An antibody Fv against a bacterial DUF3859 protein

The antibody covered a face of the DUF3859 domain-containing protein where strands carried aromatic and acidic side chains close together. Around them lay loops, one rich in glycine and proline and another bearing tryptophan and arginine. All structures and binding effects described here were computed rather than measured, and may be mistaken.

Target sequence: MAKKKPDVSMHSHGLYDGWDRESKDLPNLVKITTEIETALDVEFGYILRIRNARNSKITFRIEHPPFKGPGGGIAPPFVGELYVKTNDFRFFLGDTIWAPVEDKRGEWRLITWLDGEKVADKTLTMV

Starting Fv: VH: QVQLQQWGAGLLKPSETLSLTCAVYGGSISDYVWSWIRQPPGKGLEWIGEIDHTGDTNYNPSLKSRVTISVDTSKNQFSLKLSSVTAADTAVYYCARSYRVFFSYVMDNWGQGTLVTVSS VL: DVVMTQSPLSLPVTPGEPASISCRSSQSLDNIILSMNLDWYLQKPGQSPQLLIYLLSNRTSGVPDRFSGSGSGTDFTLKISRVEAEDVGVYYCMQPLKPPLTFGQGTKVEIK

The two are predicted to dock like this:
């Protein structure tokens, strides 16, 4: 059976229900929006649907407002990687607001690459 | 930068209650998750439990029946009580801040440690 | 409980040489959102533990770039590209995902 070409689409973006440490499900979309109220425990981001790309490499970057990170300096952009696990894969990229709340206000740029090709570049504004 | 300073009695008899206090400087105790960790002499680290900004606790099941973690917001302090101690509870006890990063918590600030010895 | 198993438990090293520490979890540490749920702590002699690397590969502020972390699922590695005398101590992996939070047994790194 011939291999199909990888296909990436943005399934949703905006405000999602809250994350918990033991959740094994993707967060549920609450509202499609690019402007989200900055409040404790608010979850935001996007979900990509990635098809026909099992074992392809996802890399990502989150550029965020200049809040402090571990060790006390300005937190660098968050970066990470993972592998696509199935040929119909859903990937959430985002964050949940934590204390102190006010230094999380501003623009959050969420970028995703698949095997080095940019497949998403979305800015959400925490207002 | 948040800083932690801890204290409490270092020598206990069997059956007594271990009681340790951790003071928080450079931040509000209500803003973070706070943890206790212990290390028996020459051994590894064991997470005891944590308390969050709502006052909810989560304890290691191995210790849950004997552990109480609490917060005193007026003093910006949190505490550990461990009842019915035995020699097996001899350890260095650490308090720590659990700081949220992305979808995780990291223990990025630790107290200086308090050796608690339970006589045999 | 998620059991974290480190190898080796004792790691004598020569300064200037690379070092590698393995950490294995009894359950996958991937969650549906991320596969980076592994932290590394260093306890230098006579000191409290300190956060070295968080979320698999992110160095805490002030940690030299000779330290790197990698892995996924159940298999994780901490590498030191060139060991220096100041790197001695006990290294612990820790899973932050599933309470109770659990540490590996520790790997004692020492100069031989």
């Amino acid at each position: 059976m011939a291999k199909k070409k990888p296909d990436v689409s943005m399934h949703s973006h905006g405000l999602y229900d809250g994350w918990d440490r033991e959740s094994k499900d993707l967060p549920n979309l609450v509202k499609i929006t690019t402007e989200i109220e900055t409040a404790l425990d608010v979850e935001f981001g996007y979900i990509l649907r990635i098809r026909n790309a099992r074992n392809s490499k996802i890399t990502f970057r989150i550029e965020h407002p200049p809040f402090k990170g571990p060790g006390g300096g300005i937190a660098p952009p968050f970066v990470g990687e993972l592998y696509v696990k199935t040929n119909d894969f859903r990937f959430f990229l985002g964050d949940t607001i934590w204390a102190p709340v006010e230094d999380k206000r501003g623009e959050w740029r969420l970028i995703t690459w698949l095997d080095g090709e940019k497949v998403a570049d979305k800015t959400l504004t925490m207002v | 930068q948040v800083q932690l300073q801890q204290w409490g009695a270092g020598l206990l008899k069997p059956s007594e209650t271990l009681s340790l206090t951790c003071a928080v400087y450079g931040g509000s105790i209500s803003d973070y998750v706070w943890s206790w960790i212990r290390q028996p002499p020459g051994k590894g680290l064991e997470w005891i439990g944590e308390i969050d900004h709502t006052g909810d606790t989560n304890y290691n099941p191995s210790l849950k029946s004997r552990v109480t973690i609490s917060v005193d917001t007026s003093k910006n302090q949190f505490s550990l009580k461990l009842s019915s101690v035995t020699a097996a509870d001899t350890a260095v006890y650490y308090c720590a801040r659990s700081y949220r990063v992305f979808f995780s918590y990291v223990m990025d600030n630790w107290g200086q440690g308090t050796l608690v010895t339970v006589s045999s | 409980d998620v059991v974290m198993t480190q190898s080796p438990l004792s790691l004598p090293v020569t300064p200037g040489e690379p070092a590698s520490i393995s950490c294995r979890s009894s359950q996958s540490l991937d969650n549906i959102i991320l596969s980076m749920n592994l932290d590394w702590y260093l306890q230098k002699p006579g000191q409290s533990p300190q956060l070295l690397i968080y979320l698999l590969s992110n160095r805490t502020s002030g940690v030299p770039d000779r330290f790197s972390g990698s892995g996924s699922g159940t298999d994780f590695t901490l590498k030191i590209s060139r060991v220096e005398a100041e790197d001695v101590g006990v290294y612990y992996c820790m899973q932050p995902l599933k309470p109770p939070l659990t540490f590996g047994q520790g790997t004692k790194v020492e100069i031989k």

Numbering is sequential along each chain. Antibody residues are marked VH or VL, and unmarked residues are the target's. Each round altered the baseline, the best design up to that point.

Round 1 made VH F103K + VL P99F. The phenylalanine had lain against W19, F92, G94 and D95, and the proline against E22. Predicted binding increased, and both substitutions entered the baseline. The lysine kept W19 and D95, adding a salt bridge to E43 and a hydrogen bond to T96, while VL F99 met R21. A positive charge probably suited this acidic patch, although neither substitution was tested alone.

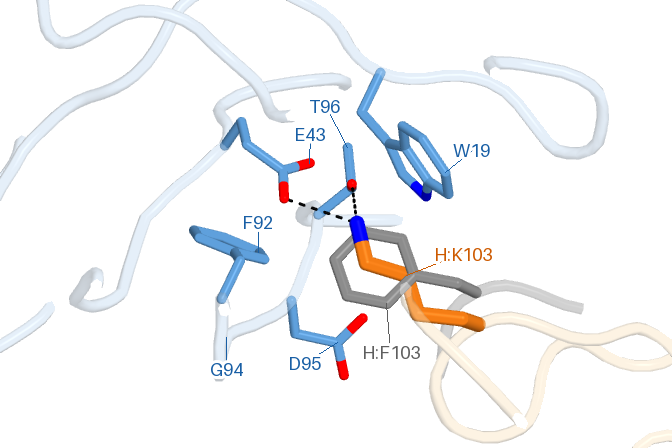
VH F103K, with the old side chain gray, the new one orange, and target residues including W19, E43, D95 and T96 blue. The close-ups each come from a single predicted structure, whose polar contacts are dashed; the discussion ignores those that don't recur across predictions.

Round 2 tried VH D31L + VH F102L + VL Y54N. The original residues had touched, respectively, A99; F60, I62 and F78; and P70. The set seemed to diminish predicted affinity and was dropped. VH L31 shifted to P100, VH L102 missed I62, and VL N54 left P70, as did VL T60 and VL S61. The smaller replacements for the rings may have covered these nonpolar surfaces poorly.

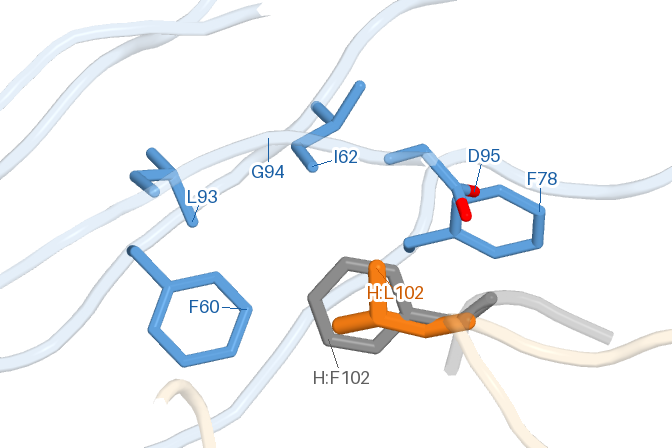
VH F102L beside target F60, I62 and F78.

In round 3, VH R100V + VL M36G + VL F99S replaced an arginine that paired with D95 and touched W98, a methionine on V79 and G80, and a phenylalanine on R21. The computed outcome was a less stable complex, so the baseline stood. Valine only grazed W98, glycine made no lasting contact, and the serine's backbone bonded to E22. Lost charge pairing and packing could both have contributed.

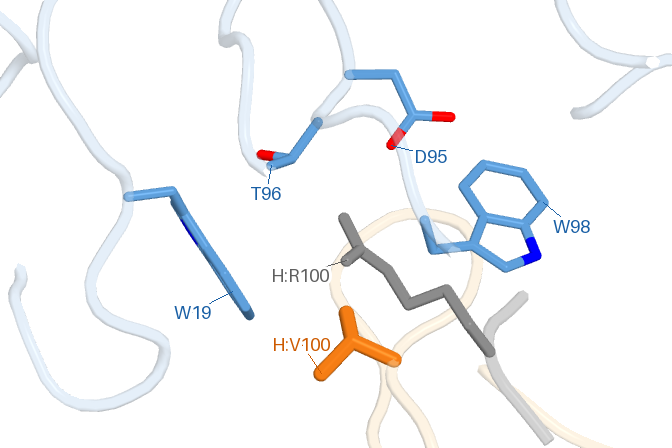
VH R100V near target D95 and W98.

Round 4 introduced VH S30F + VH Y99M + VH Y105D. The serine had no regular partner, VH Y99 had bonded to the K68 backbone and covered G69 and P70, and VH Y105 had touched R21. The set was predicted to weaken binding and was discarded. Methionine kept only the packing, and the other two found no partner. VH R100 lost its bridge to D95, perhaps disturbed by the added negative charge.

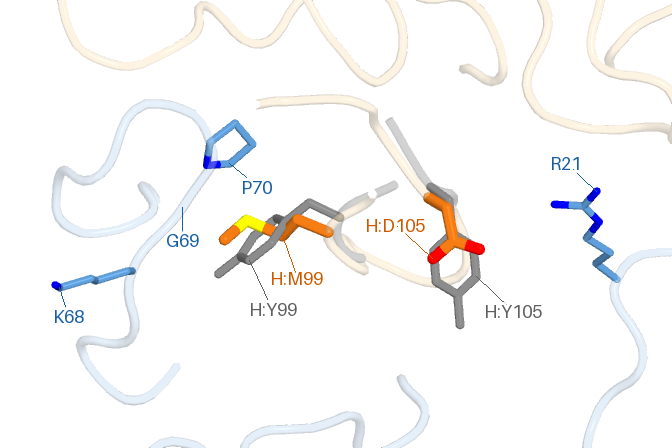
VH Y99M + VH Y105D with target R21, K68, G69 and P70.

Round 5 tested VL I33L + VL P96M + VL L101Y. Isoleucine had touched W19 and F92, the proline's backbone had bonded to R21, and leucine had brushed R21. Predicted binding showed essentially no change, and the baseline remained. VL L33 kept only F92. The methionine lost the hydrogen bond to R21, but the tyrosine supplied another, possibly an even exchange.

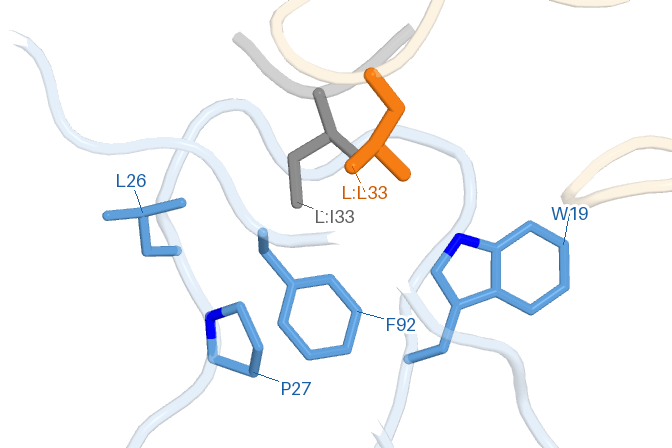
VL I33L among target W19, L26 and F92.

Round 6 combined VH R100P + VL S35T + VL Y54F. Arginine had engaged D95 and W98, serine the E81 backbone, and tyrosine P70. Modelled affinity appeared to fall, and nothing was kept. Both VL replacements preserved their contacts, with threonine adding L82. Proline retained W98 but could not pair with D95, the likeliest cost.

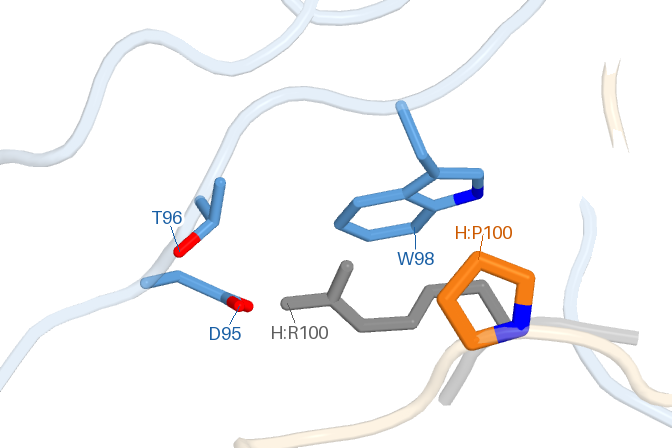
VH R100P beside target D95, T96 and W98.

In round 7, VH R100N + VL I32H changed the same arginine and an isoleucine resting on K24. The predicted result was a destabilized complex, and the pair was set aside. Histidine spread across K24 to P27 and F92, bonding to the D25 backbone, while asparagine made only a backbone hydrogen bond to W98. The broader VL contact apparently failed to offset losses that included the D95 bridge.

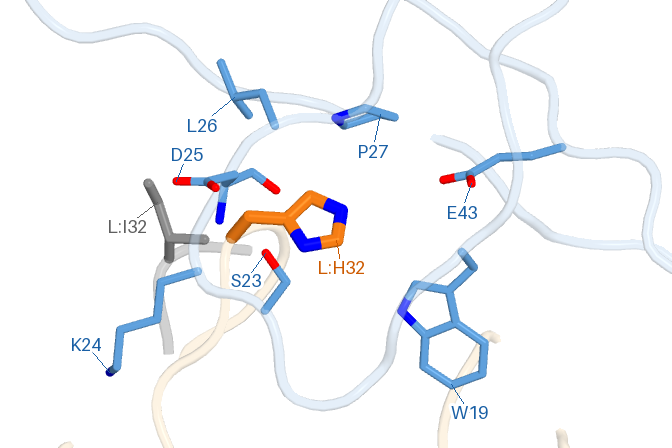
VL I32H along target K24, D25, L26 and P27.

Round 8 made VH R100Y + VH K103R + VL L97F. Arginine had held D95 and W98, lysine had held W19, E43, D95 and T96, and leucine had skimmed R21 and E22. The combination weakened computed binding and was not retained. VH R103 preserved the lysine's contacts, and VL F97 hardly reached R21. The tyrosine turned toward R21, again suggesting a penalty for leaving D95.

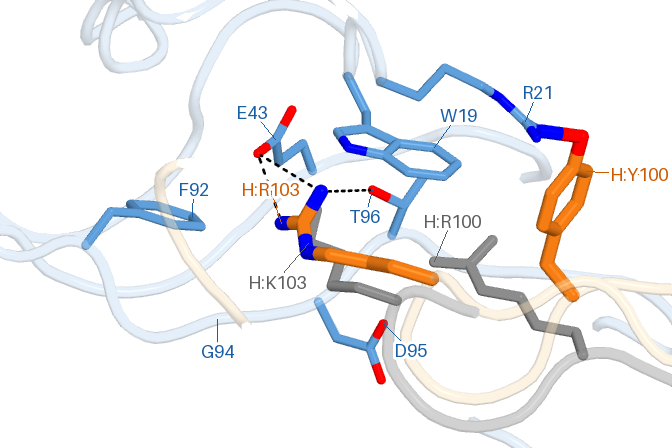
VH K103R + VH R100Y with target W19, R21, E43 and D95.

Round 9 tried VH Y105Q + VL I33T + VL F99L. Both aromatic residues had leaned on R21, and the isoleucine on W19 and F92. The predicted change in binding was negligible, leaving the baseline in place. Glutamine hydrogen-bonded to R21, threonine kept F92, and the leucine's backbone bonded to E22. Polar contacts could apparently stand in for rings beside this charged loop.

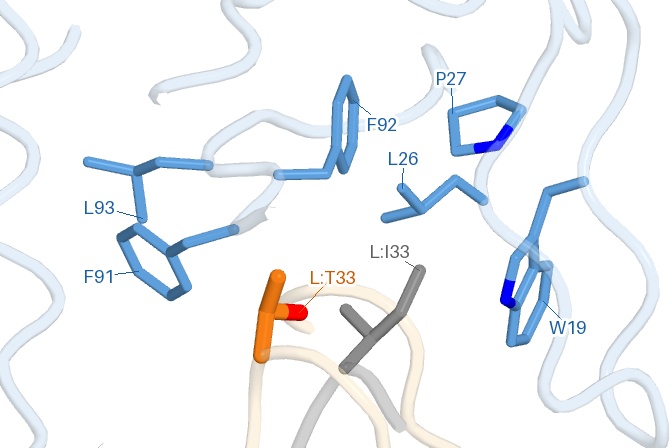
VL I33T near target W19, L26 and F92.

In round 10, VH Y99F + VL I32P replaced the tyrosine on K68, G69 and P70 and the isoleucine on K24. The pair seemed to leave predicted affinity intact and was not adopted. Phenylalanine covered the same loop without the hydrogen bond, suggesting that the hydroxyl was dispensable. Proline only brushed K24 and L82.

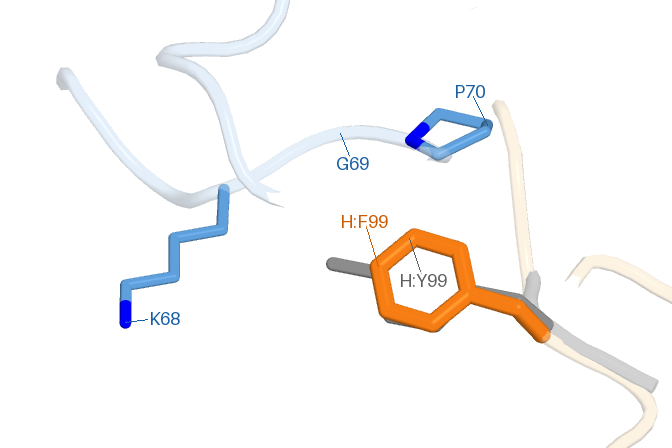
VH Y99F against target K68, G69 and P70.

Round 11 introduced VH D31V + VH Y105D + VL F99E, where the aspartate had touched A99 and both rings R21. The computed outcome was a greatly destabilized complex, and the baseline stood. Valine kept A99, but the new acids scarcely met the target, and VH R100 lost its D95 bridge. Two carboxylates near E22 and the acidic strands may have added repulsion to lost packing.

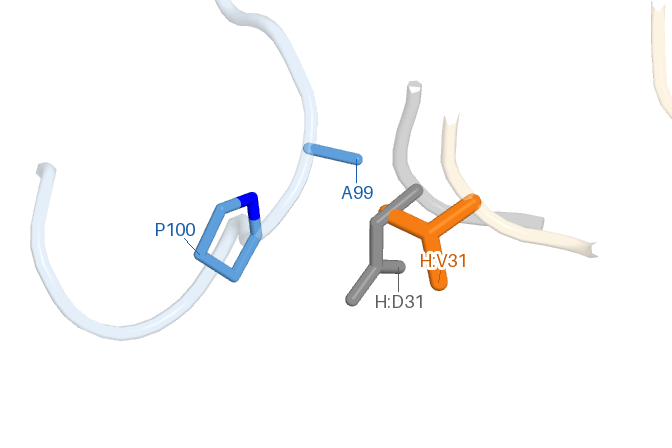
VH D31V beside target A99 and P100.

Round 12 paired VH Y99E + VH R100P, altering the tyrosine on K68 to P70 and the arginine on D95 and W98. The pair was predicted to weaken binding and was dropped. Glutamate made only glancing contact with K68 and G69, and proline kept W98 alone. The missing ring and salt bridge probably both mattered.

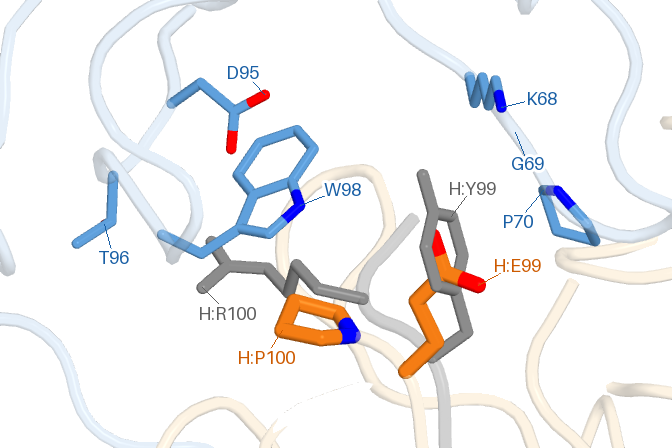
VH Y99E + VH R100P with target K68, P70, D95 and W98.

Round 13 tested VH R100H + VH K103L + VL I33V. The basic residues had formed salt bridges with D95 and E43, respectively, and the isoleucine had touched W19 and F92. Predicted binding decreased, so the baseline remained. Histidine moved to R21, leucine kept only W19, and valine met F60 and F92. Both bridges were gone, a plausible cause, though VH Y99 also left its loop.

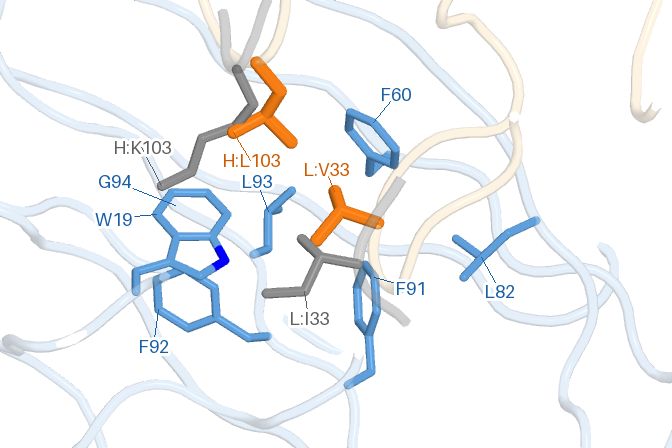
VL I33V + VH K103L among target W19, F60 and F92.

Round 14 made VH T54R + VH Y99F + VL I33V. Threonine had lacked a stable contact, tyrosine had lain along K68 to P70, and isoleucine on W19 and F92. The set appeared to enhance modelled affinity and became the baseline. Arginine formed a salt bridge with D41, phenylalanine kept the loop packing, and valine grazed F60 and L82. VH R100 also bonded to the T96 backbone. The new bridge was the likeliest source of the gain, but was never isolated.

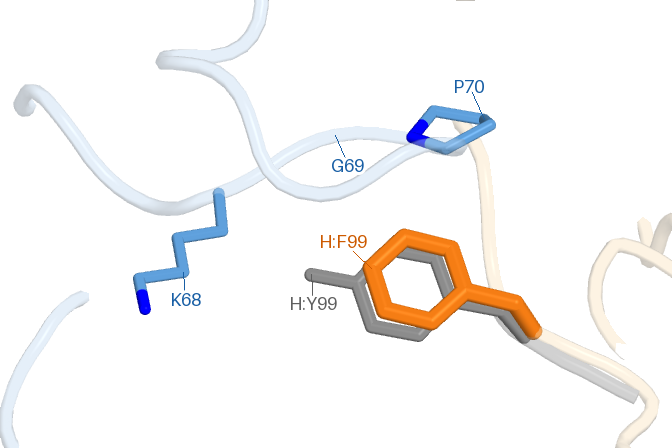
VH Y99F alongside target K68, G69 and P70.

In round 15, VH V101I + VL S35G + VL Y54R changed a valine and a tyrosine on P70, and a serine that bonded to the E81 backbone and touched L82. The predicted outcome was a far less stable complex, and nothing was carried forward. Isoleucine added F67 and W98, but glycine and arginine hardly engaged, and VH E50 lost its salt bridge to R21. Added bulk and weaker VL support may have shifted the Fv.

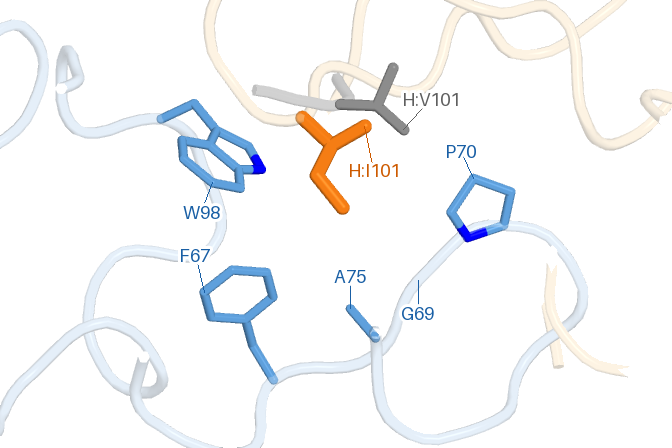
VH V101I among target F67, P70 and W98.

Round 16 tried VH R100Y + VL L34V. Arginine had contacted W19, D95, T96 and W98, while leucine had just reached F60. The pair left computed binding about unchanged and was not adopted. Valine made no lasting contact. Tyrosine lay against W19 and W98 and, unlike in round 8, hydrogen-bonded to D95, which may have compensated for the salt bridge.

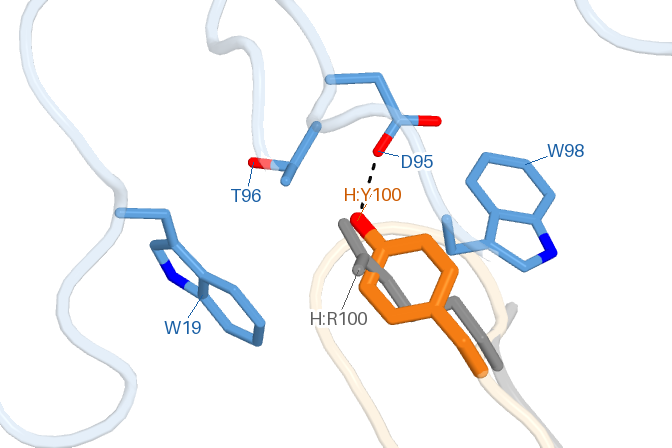
VH R100Y with target W19, D95, T96 and W98.

Round 17 combined VH R100S + VH V101G + VH D108N, replacing that arginine and two residues resting on P70. Predicted binding decreased sharply, and the set was discarded. Asparagine added a hydrogen bond to the P70 backbone, but serine kept only W98, glycine left P70, and VH E50 parted from R21. Trimming adjacent side chains probably cost packing and loosened the antibody loop.

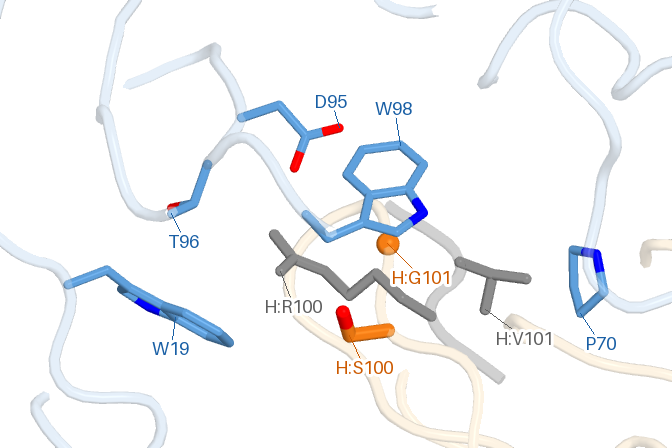
VH R100S + VH V101G near target P70, D95 and W98.

The best design was the baseline from round 14, carrying VH T54R + VH Y99F + VH F103K + VL I33V + VL P99F. It was predicted to bind far better than the starting Fv, with moderate confidence in the modelled interface.

Final Fv: VH: QVQLQQWGAGLLKPSETLSLTCAVYGGSISDYVWSWIRQPPGKGLEWIGEIDHRGDTNYNPSLKSRVTISVDTSKNQFSLKLSSVTAADTAVYYCARSFRVFKSYVMDNWGQGTLVTVSS VL: DVVMTQSPLSLPVTPGEPASISCRSSQSLDNIVLSMNLDWYLQKPGQSPQLLIYLLSNRTSGVPDRFSGSGSGTDFTLKISRVEAEDVGVYYCMQPLKFPLTFGQGTKVEIK

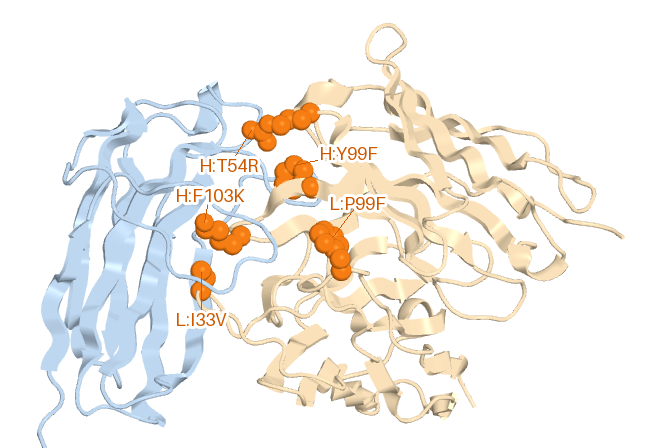
The final complex, with the target pale blue, the antibody pale orange, and side chains that differ from the start as orange spheres.

Overall, the predictions favored basic side chains facing the target's acidic strands: lysine at VH 103 for E43, arginine at VH 54 for D41, and arginine at VH 100 for D95, where tyrosine was tolerated when it kept a hydrogen bond to that residue. They also favored nonpolar cover for P70, from rings at VH 99 and VL 54 and valine at VH 101, and phenylalanine at VH 102 against F60, I62 and F78. Around R21, they favored the VH E50 salt bridge and uncharged residues at VH 105 and VL 99, whereas VL 33 accepted several side chains. Because substitutions always came in groups, these preferences remained inferences. The changes to avoid, by prediction, were new acids at VH 99, VH 105 or VL 99, glycine in place of contacting side chains, and any replacement at VH 100 that let go of D95.